# Designing a minibinder against a host attachment protein

The target is a host attachment protein from Gammaproteobacteria, and the sequence used here may be a single domain of it. The binding site lies near its C-terminus, where a β-strand runs alongside a largely hydrophobic loop.

Target sequence: MQKTWIIAAESSRARIFTVSSSSSPLEELETLVHPEGRLHERDMVSDLPGRHADKGGSKSGGRHAFQEKIEPKDQELIYFAKWLADHLTDAHNKGDYKRLIIVAAPAMLGALRRELPERIKQKVILEVDKNVVTQSPEAIRKQLPTFLPSLD

Starting binder, 65 residues: MEEEMKKEIELRKKLKEKLKDLGEYSEEELEKKIDEFLKENIPDDSIRKQLNEGFIEYVKDYIAQ

Backbone model:
Amino acid sequence: MQKTWIIAAESSRARIFTVSSSSSPLEELETLVHPEGRLHERDMVSDLPGRHADKGGSKSGGRHAFQEKIEPKDQELIYFAKWLADHLTDAHNKGDYKRLIIVAAPAMLGALRRELPERIKQKVILEVDKNVVTQSPEAIRKQLPTFLPSLD
Amino acid sequence: MEEEMKKEIELRKKLKEKLKDLGEYSEEELEKKIDEFLKENIPDDSIRKQLNEGFIEYVKDYIAQ
Repeated sequence: MQKTWIIAAESSRARIFTVSSSSSPLEELETLVHPEGRLHERDMVSDLPGRHADKGGSKSGGRHAFQEKIEPKDQELIYFAKWLADHLTDAHNKGDYKRLIIVAAPAMLGALRRELPERIKQKVILEVDKNVVTQSPEAIRKQLPTFLPSLD
Repeated sequence: MEEEMKKEIELRKKLKEKLKDLGEYSEEELEKKIDEFLKENIPDDSIRKQLNEGFIEYVKDYIAQ
């Protein structure tokens, strides 16, 4: 009966933790890695004319490449934020948590706020403006409030 | 930074209003309990408090323990 999830997130990876009591150590529940390759692999194939463009008399015949996104790194972050928001929404619908604490750099926090449904945003009680994804659970715990709401 | 201070003031007012039915606390005593919670548990400027039902319940749970 886990009540509070702590989400440590960066642009392509997130780690989910919980606590069993108000001051206990973090318990890691899972690590999420964005299913890479949906956009990246497709862009690599269409940008490498040697392999696939050669075999088909490619789309280079008078058609200019579509306007690319101005900020490619921001696009990857946005895609992961959307994917993570969907994951958190599904988990809430299953009753897996009642409250969220999100730990991420400002760009990722902003993207998540934009992608999360309002009803899930109401479950976000704290935001911690730090990228801690590579840190040990013990180090991450020290950056969180001493008292955490772990029970009903 | 000045916007953060305004949000903090509004958060404290909202908490005081929403939590005033906790036991026998006067308004002044409740302000002290809220200050204690924030000082002891959320001392870091990198931690942003969310003014929502969940956060209000969070403070309520701490004070009622």

All structures and binding effects here are computed rather than measured, and may be mistaken.

In the starting model, a short binder strand pairs with the target strand spanning Leu126 to Asp129, while the binder's third helix lies against target Leu126, Phe147 and Pro149. Each trial makes replacements in the parent sequence, meaning the best design so far.

## I42Y/S46D/Q50M/Q65I

Binder Ile42 grazes target Leu126, and Gln50 brushes Val124 through Glu127. Ser46 makes a backbone hydrogen bond to Asp129 and rests on Lys130, while Gln65 lies against Phe147. Introducing I42Y/S46D/Q50M/Q65I greatly decreases predicted affinity.

The binder docks differently, with Met50 on target Phe147 and the other new residues making no lasting contact. Asp46 may be repelled by Asp129, but no replacement can be singled out.

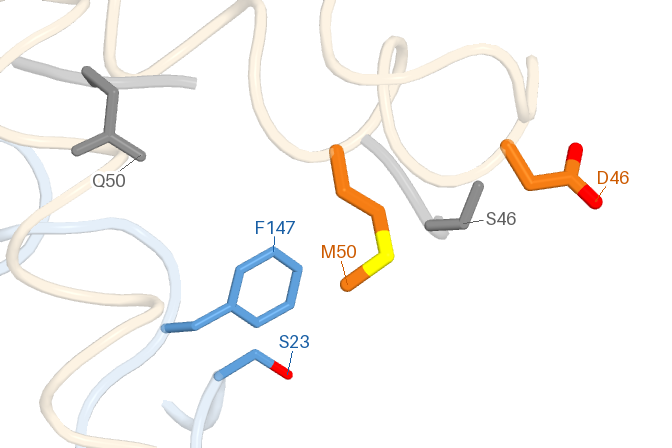
Q50M and S46D, with the parent overlaid on the variant, near target Ser23 and Phe147; old side chains are gray, new ones orange and target residues blue. Here and below, any dashes link polar atoms that lie close in one sampled model; the text follows the consensus of the predictions, so the two can differ.

## I42M/I47Y/D61T/Y62I

Binder Ile47, in the strand, sits against target Leu126 and Val128, and Ile42 just reaches Leu126. Asp61 and Tyr62, in the third helix, both touch Phe147. The I42M/I47Y/D61T/Y62I variant's predicted affinity falls sharply.

No reliable complex emerges. Tyrosine may be too bulky at 47, and isoleucine at 62 lacks a ring to set against Phe147.

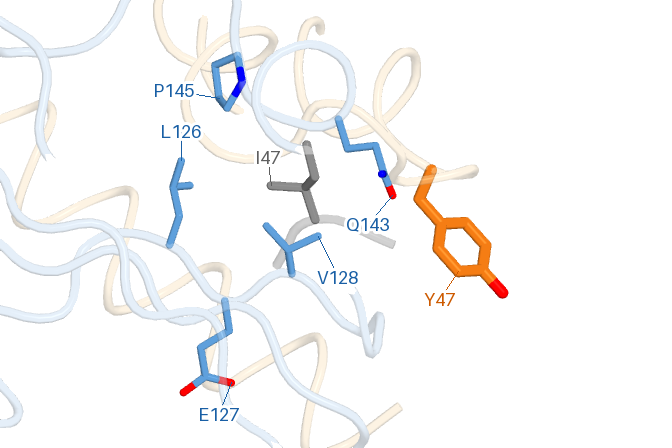
I47Y overlaid on the parent complex, near target Leu126, Val128 and Pro145.

## R48Y/Q50R/G54N/D61S

Binder Arg48 forms a backbone hydrogen bond and a salt bridge with target Glu127, but lies near the like-charged Arg113. Gln50 skims the strand, Gly54 lightly touches Gln122 and Ile125, and Asp61 meets Phe147. The binder bearing R48Y/Q50R/G54N/D61S is predicted to stick far less well than the parent.

Its placement is uncertain. Asn54 may crowd a spot where glycine allows close approach, although the other replacements could equally contribute.

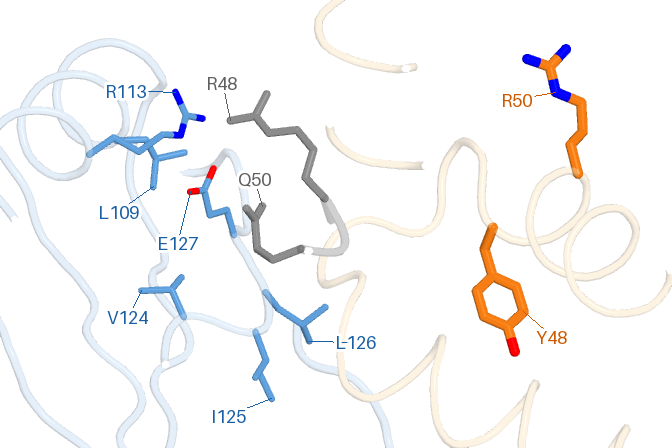
Q50R and R48Y overlaid on the parent complex, near target Arg113, Ile125 and Glu127.

## R48E/K49F/Q50R/D61E

Binder Arg48 holds the salt bridge to target Glu127, Lys49 has no persistent contact, Gln50 touches the strand lightly, and Asp61 rests on Phe147. Predicted binding with R48E/K49F/Q50R/D61E improves, and this variant becomes the parent sequence.

Arg50 takes over the salt bridge, lies along target Val124 and Ile125, and pairs with the Ile125 backbone. Glu61, a methylene longer than aspartate, now also reaches Pro149 and Leu151 and hydrogen bonds to the Ser150 side chain and the backbone of Ser150 and Leu151. Glu48 keeps its backbone bond, and Phe49 grazes Ile125 and Leu126.

These additions plausibly outweigh the costs: Glu48 sits near Glu127, Arg50 sits near Arg113, and binder Asp44 loses a salt bridge to Lys130. The gain belongs to the whole set.

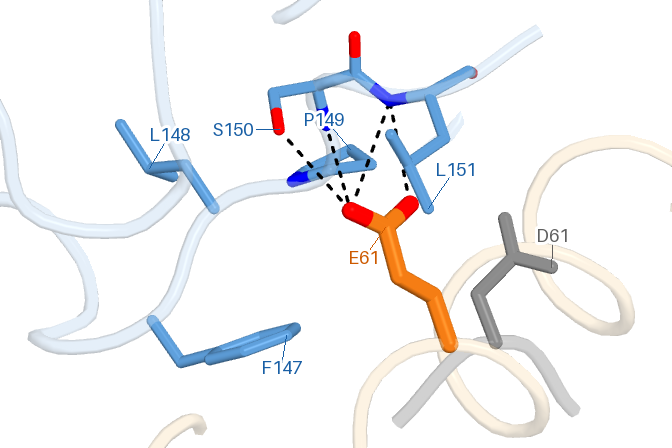
D61E beside target Phe147, Pro149, Ser150 and Leu151.

## E40M/N41D/I42E/F55L

Binder Glu40 and Ile42 brush target Thr146 and Leu126, respectively. Asn41 rests on Pro145 and hydrogen bonds to the Phe147 backbone, while Phe55 covers Ile125 and Leu126. Introducing E40M/N41D/I42E/F55L lowers predicted affinity substantially.

The complex cannot be modelled with confidence. Aspartate cannot donate a hydrogen bond as asparagine does, and leucine offers less surface than phenylalanine, so either could matter.

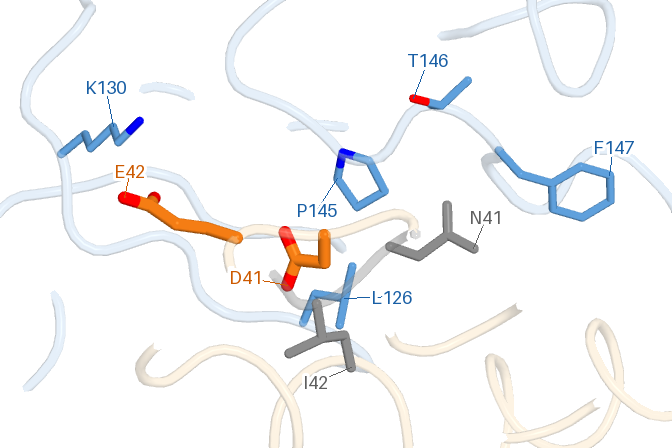
N41D and I42E overlaid on the parent complex, near target Leu126, Pro145 and Phe147.

## S46I/N52R/Y58R/Y62F

Binder Ser46 pairs with the backbone of target Asp129, and Asn52 bonds to that of Gln122 and Val124. Tyr58 nestles among Ile125, Leu126 and Phe147 through Pro149, and Tyr62 leans on Phe147. The S46I/N52R/Y58R/Y62F variant's computed affinity drops steeply.

No dependable arrangement appears. Arginine at 58 would put a charge into a hydrophobic patch, one possible cause among several.

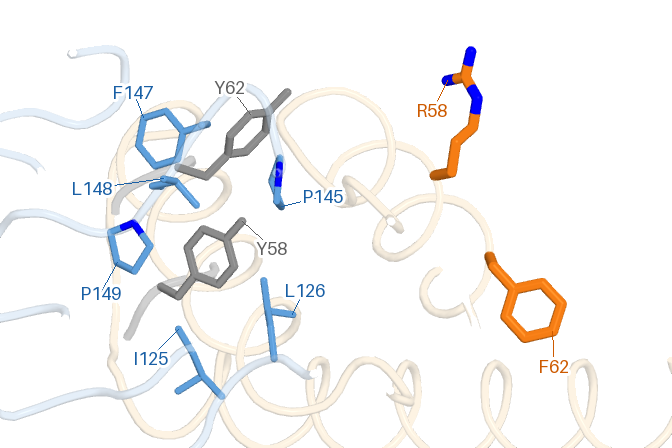
Y58R and Y62F overlaid on the parent complex, near target Leu126, Phe147 and Pro149.

## F49E/R50T/N52M/Q65V

Binder Phe49 skims target Ile125 and Leu126, Arg50 bridges to Glu127, Asn52 bonds to the backbone before the strand, and Gln65 touches Phe147. The binder bearing F49E/R50T/N52M/Q65V is expected to stick much more weakly than the parent.

The docking is unresolved. Threonine cannot make a salt bridge and methionine lacks asparagine's amide, so lost polar anchoring is a reasonable suspect.

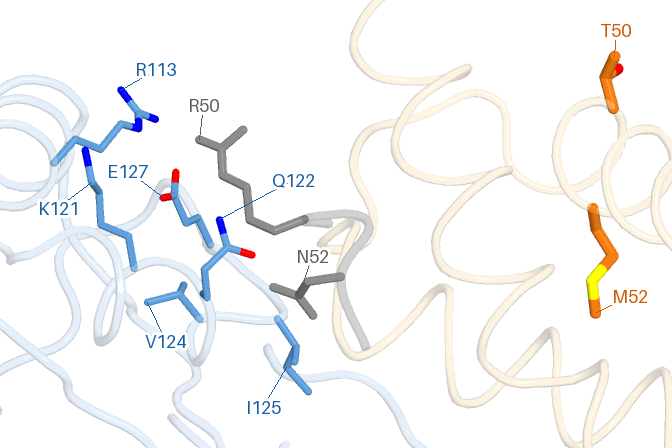
R50T and N52M overlaid on the parent complex, near target Gln122, Val124 and Glu127.

## E48Y

Binder Glu48 pairs with target Glu127 through the backbone, bringing like charges together. Predicted binding with E48Y holds about level, and the parent is retained.

Tyr48 keeps the backbone bond and removes the repulsion, but binder Ile47 loses contact with Leu126. These effects may cancel.

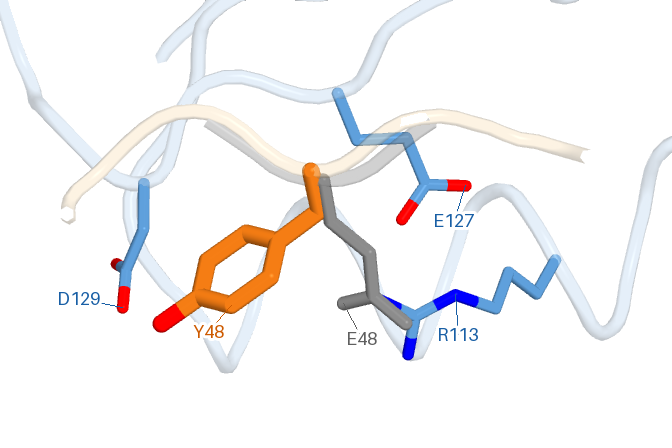
E48Y beside target Arg113, Glu127 and Asp129.

## I47M

Binder Ile47 now fits against target Leu126, Val128 and Pro145. Introducing I47M decreases predicted affinity.

Met47 keeps Val128 and Pro145 and reaches Leu144, but leaves Leu126, as does binder Tyr58. New contacts from Phe49 to Leu126, and from Asp44 and Ser46 to Lys130, do not compensate. Rigid, β-branched isoleucine probably suits this strand position better than flexible methionine.

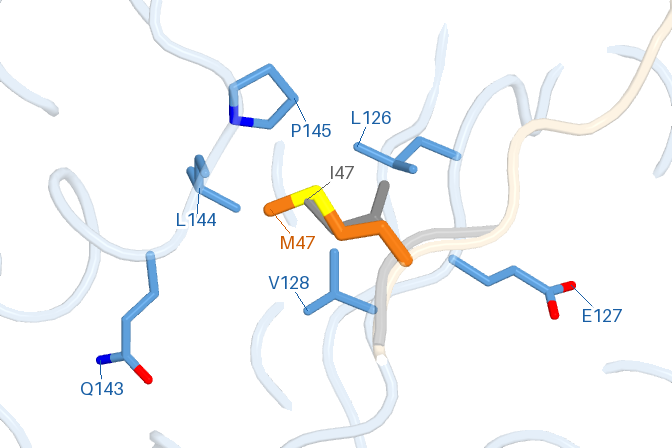
I47M among target Leu126, Val128, Leu144 and Pro145.

## Y62F

Binder Tyr62 lies against target Phe147, and phenylalanine differs from it only by the hydroxyl. The Y62F variant's predicted affinity decreases greatly.

The binder shifts to another orientation, leaving Phe62 without a stable partner. Tyr62 shows no hydrogen bond to the target, so its contacts do not explain why the hydroxyl matters.

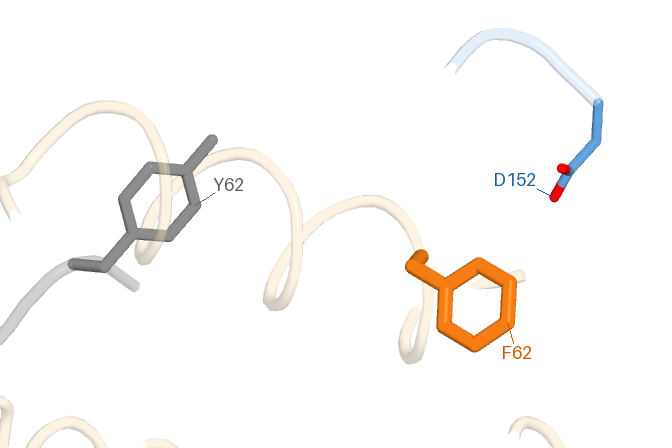
Y62F, with the parent overlaid on the variant, near target Asp152.

## L19M

Binder Leu19 sits in the first helix and has no persistent contact with the target. The binder bearing L19M is predicted to stick better than the parent, and becomes the new parent sequence.

Met19 also stays clear of the target, but binder Asn41 gains a hydrogen bond to the Thr146 backbone. The effect is presumably indirect, perhaps through altered packing within the binder.

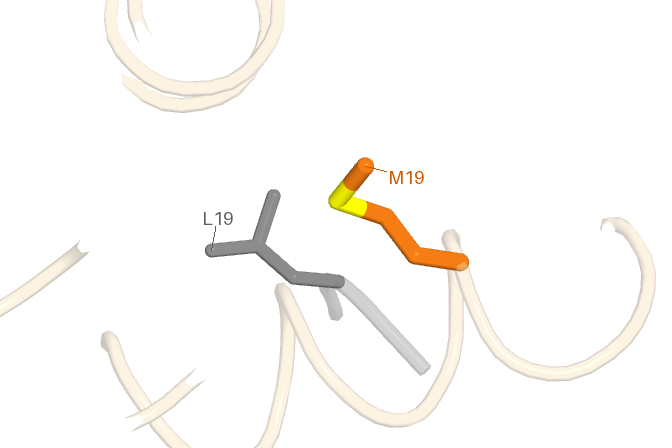
L19M, with no target residue near enough to show.

## R50I

Binder Arg50 lies along target Val124 and Ile125 and forms a salt bridge with Glu127, despite the nearby Arg113. Predicted binding with R50I worsens sharply.

Ile50 preserves those hydrophobic contacts and the backbone bond to Ile125, and it touches Glu127, but it cannot pair with the charge. The salt bridge appears to be worth more than relief from Arg113.

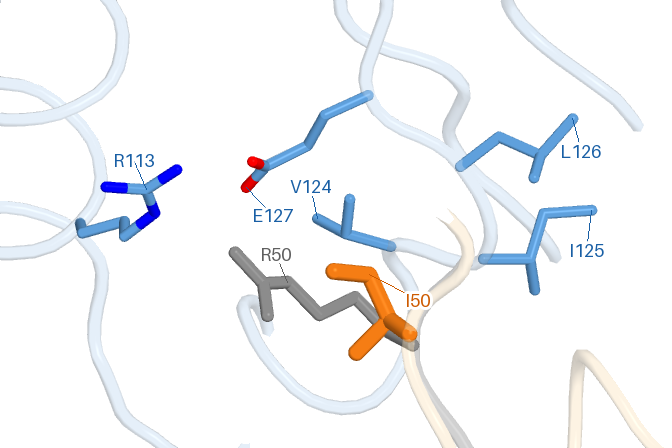
R50I beside target Arg113, Val124, Ile125 and Glu127.

## N41T/F55M/E61Q/Y62K

Binder Asn41 bonds to the backbone of target Thr146 and Phe147, and Phe55 covers Ile125 and Leu126. Glu61 bonds to Ser150 and Leu151, and Tyr62 rests on Phe147. Introducing N41T/F55M/E61Q/Y62K causes a large fall in computed affinity.

No convincing complex is found. Losing aromatic rings while altering the hydrogen-bonding residues probably weakens several parts of the interface at once.

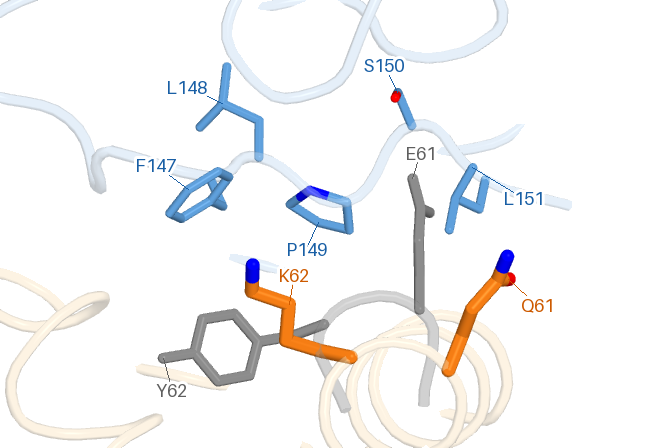
E61Q and Y62K near target Phe147, Ser150 and Leu151.

## Y58I

Binder Tyr58 spans target Ile125, Leu126 and Phe147 through Pro149, and hydrogen bonds to the Phe147 backbone. The Y58I variant's predicted affinity is far lower.

The binder has no well-defined placement. Isoleucine is hydrophobic but lacks tyrosine's reach and hydroxyl, suggesting that hydrophobicity alone is insufficient here.

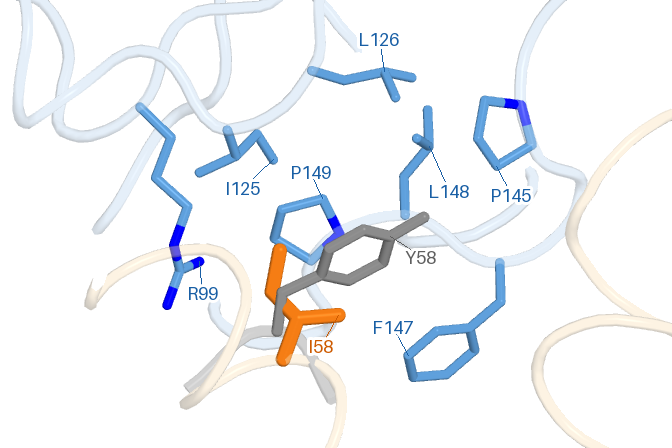
Y58I near target Ile125, Leu126, Phe147 and Pro149.

## Y58A

This trial trims binder Tyr58, which links the target's strand and loop, to a methyl group. The binder bearing Y58A is predicted to stick much worse than the parent.

The docking is again uncertain. Alanine favors helices, so lost side-chain interactions are a likelier cause than a disrupted helix.

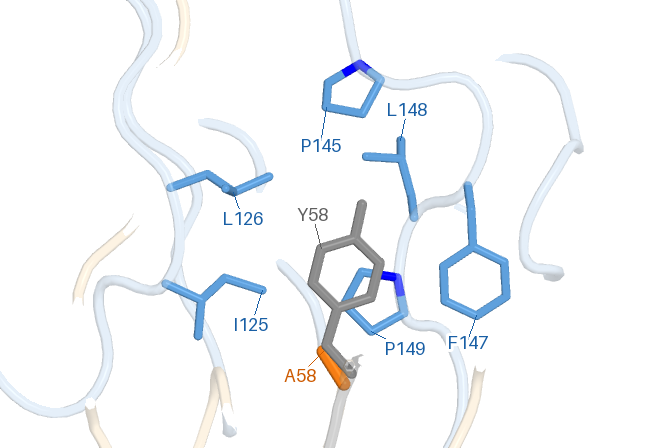
Y58A near target Leu126, Phe147, Leu148 and Pro149.

## E40L/G54I/E61I/Y62L

Binder Glu40 and Gly54 graze target Thr146 and Ile125, respectively. Glu61 bonds to Ser150 and Leu151, and Tyr62 meets Phe147. Modelled binding with E40L/G54I/E61I/Y62L worsens greatly.

No trustworthy structure results. Ile61 cannot make glutamate's side-chain hydrogen bonds, Ile54 adds bulk, and Tyr62 is removed, though their shares cannot be separated.

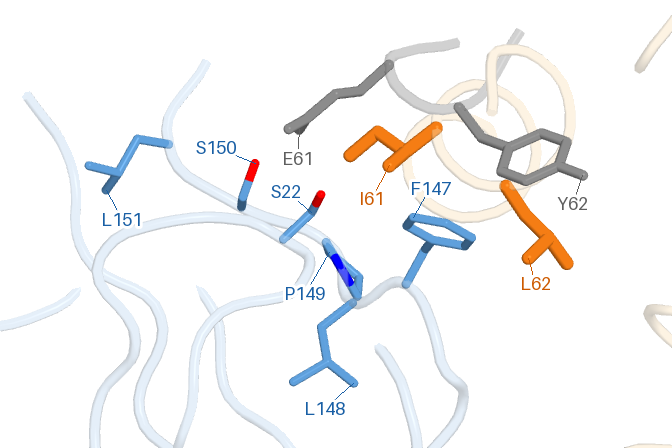
E61I and Y62L near target Phe147, Pro149, Ser150 and Leu151.

## E48F

Binder Glu48 makes its backbone bond to target Glu127, with the carboxylates close together. Introducing E48F strongly decreases predicted affinity.

The backbone bond survives, but binder Arg50 loses its side-chain contact with Ile125, and Phe55 leaves Leu126. Tyrosine was tolerated here, before L19M, so ring size is an unlikely explanation. A polar tip may suit the charged surroundings better.

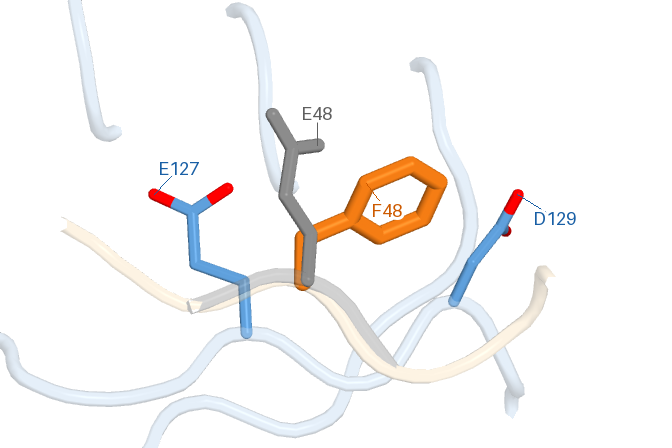
E48F beside target Glu127 and Asp129.

## N41W/I47M/R50V/Y62M

Binder Asn41 bonds to the target loop, Ile47 sits against Leu126, Val128 and Pro145, Arg50 bridges to Glu127, and Tyr62 touches Phe147. The N41W/I47M/R50V/Y62M variant's expected affinity falls steeply.

The binder cannot be placed reliably. This agrees with the predicted losses from single replacements at 47, 50 and 62, while the effect of Trp41 remains unknown.

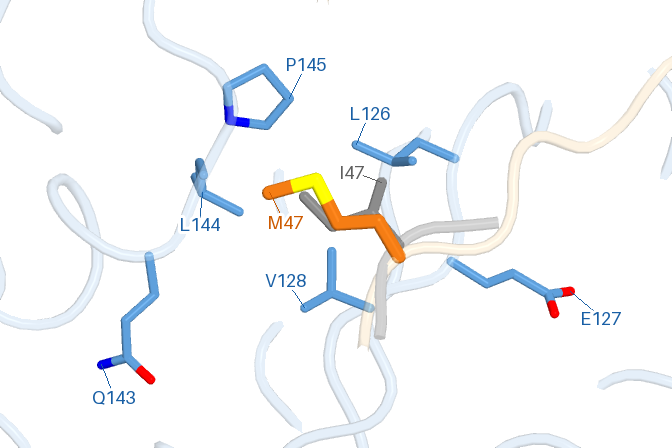
I47M near target Leu126, Val128 and Pro145.

## The final design

The best design carries L19M/R48E/K49F/Q50R/D61E. It is predicted to bind far better than the starting sequence, through a confidently modelled interface.

Final sequence: MEEEMKKEIELRKKLKEKMKDLGEYSEEELEKKIDEFLKENIPDDSIEFRLNEGFIEYVKEYIAQ

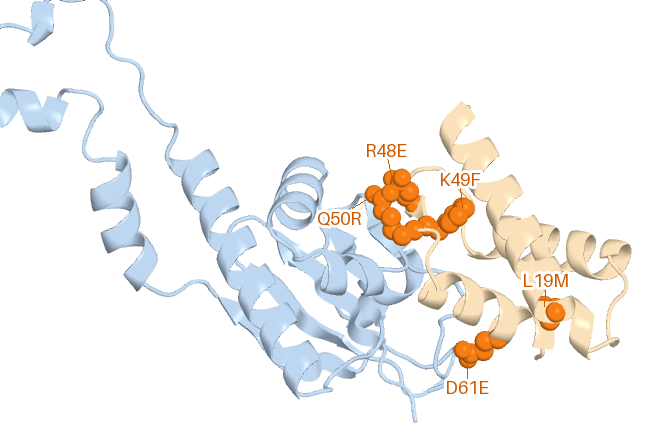
The final complex, with the target pale blue, the binder pale orange and the side chains that differ from the start as orange spheres.

## What the target wants from a binder

The predictions favor a binder that pairs its backbone with the target strand through positions 46, 48 and 50 while covering the hydrophobic surface between strand and loop. Single replacements support isoleucine at 47 against Leu126, Val128 and Pro145, arginine at 50 to meet Glu127, and tyrosines at 58 and 62 around Phe147. Position 48 accepts glutamate or tyrosine, and methionine at 19 helps from outside the interface.

The models also favor asparagines at 41 and 52 for bonding to the target backbone, phenylalanine at 55 over Ile125 and Leu126, and glutamate at 61 to reach Ser150 and Leu151, although none was tested alone. They argue against shrinking Tyr58, giving up the Glu127 salt bridge, or placing phenylalanine at 48 or 62, where a hydrophobic ring alone does not suffice.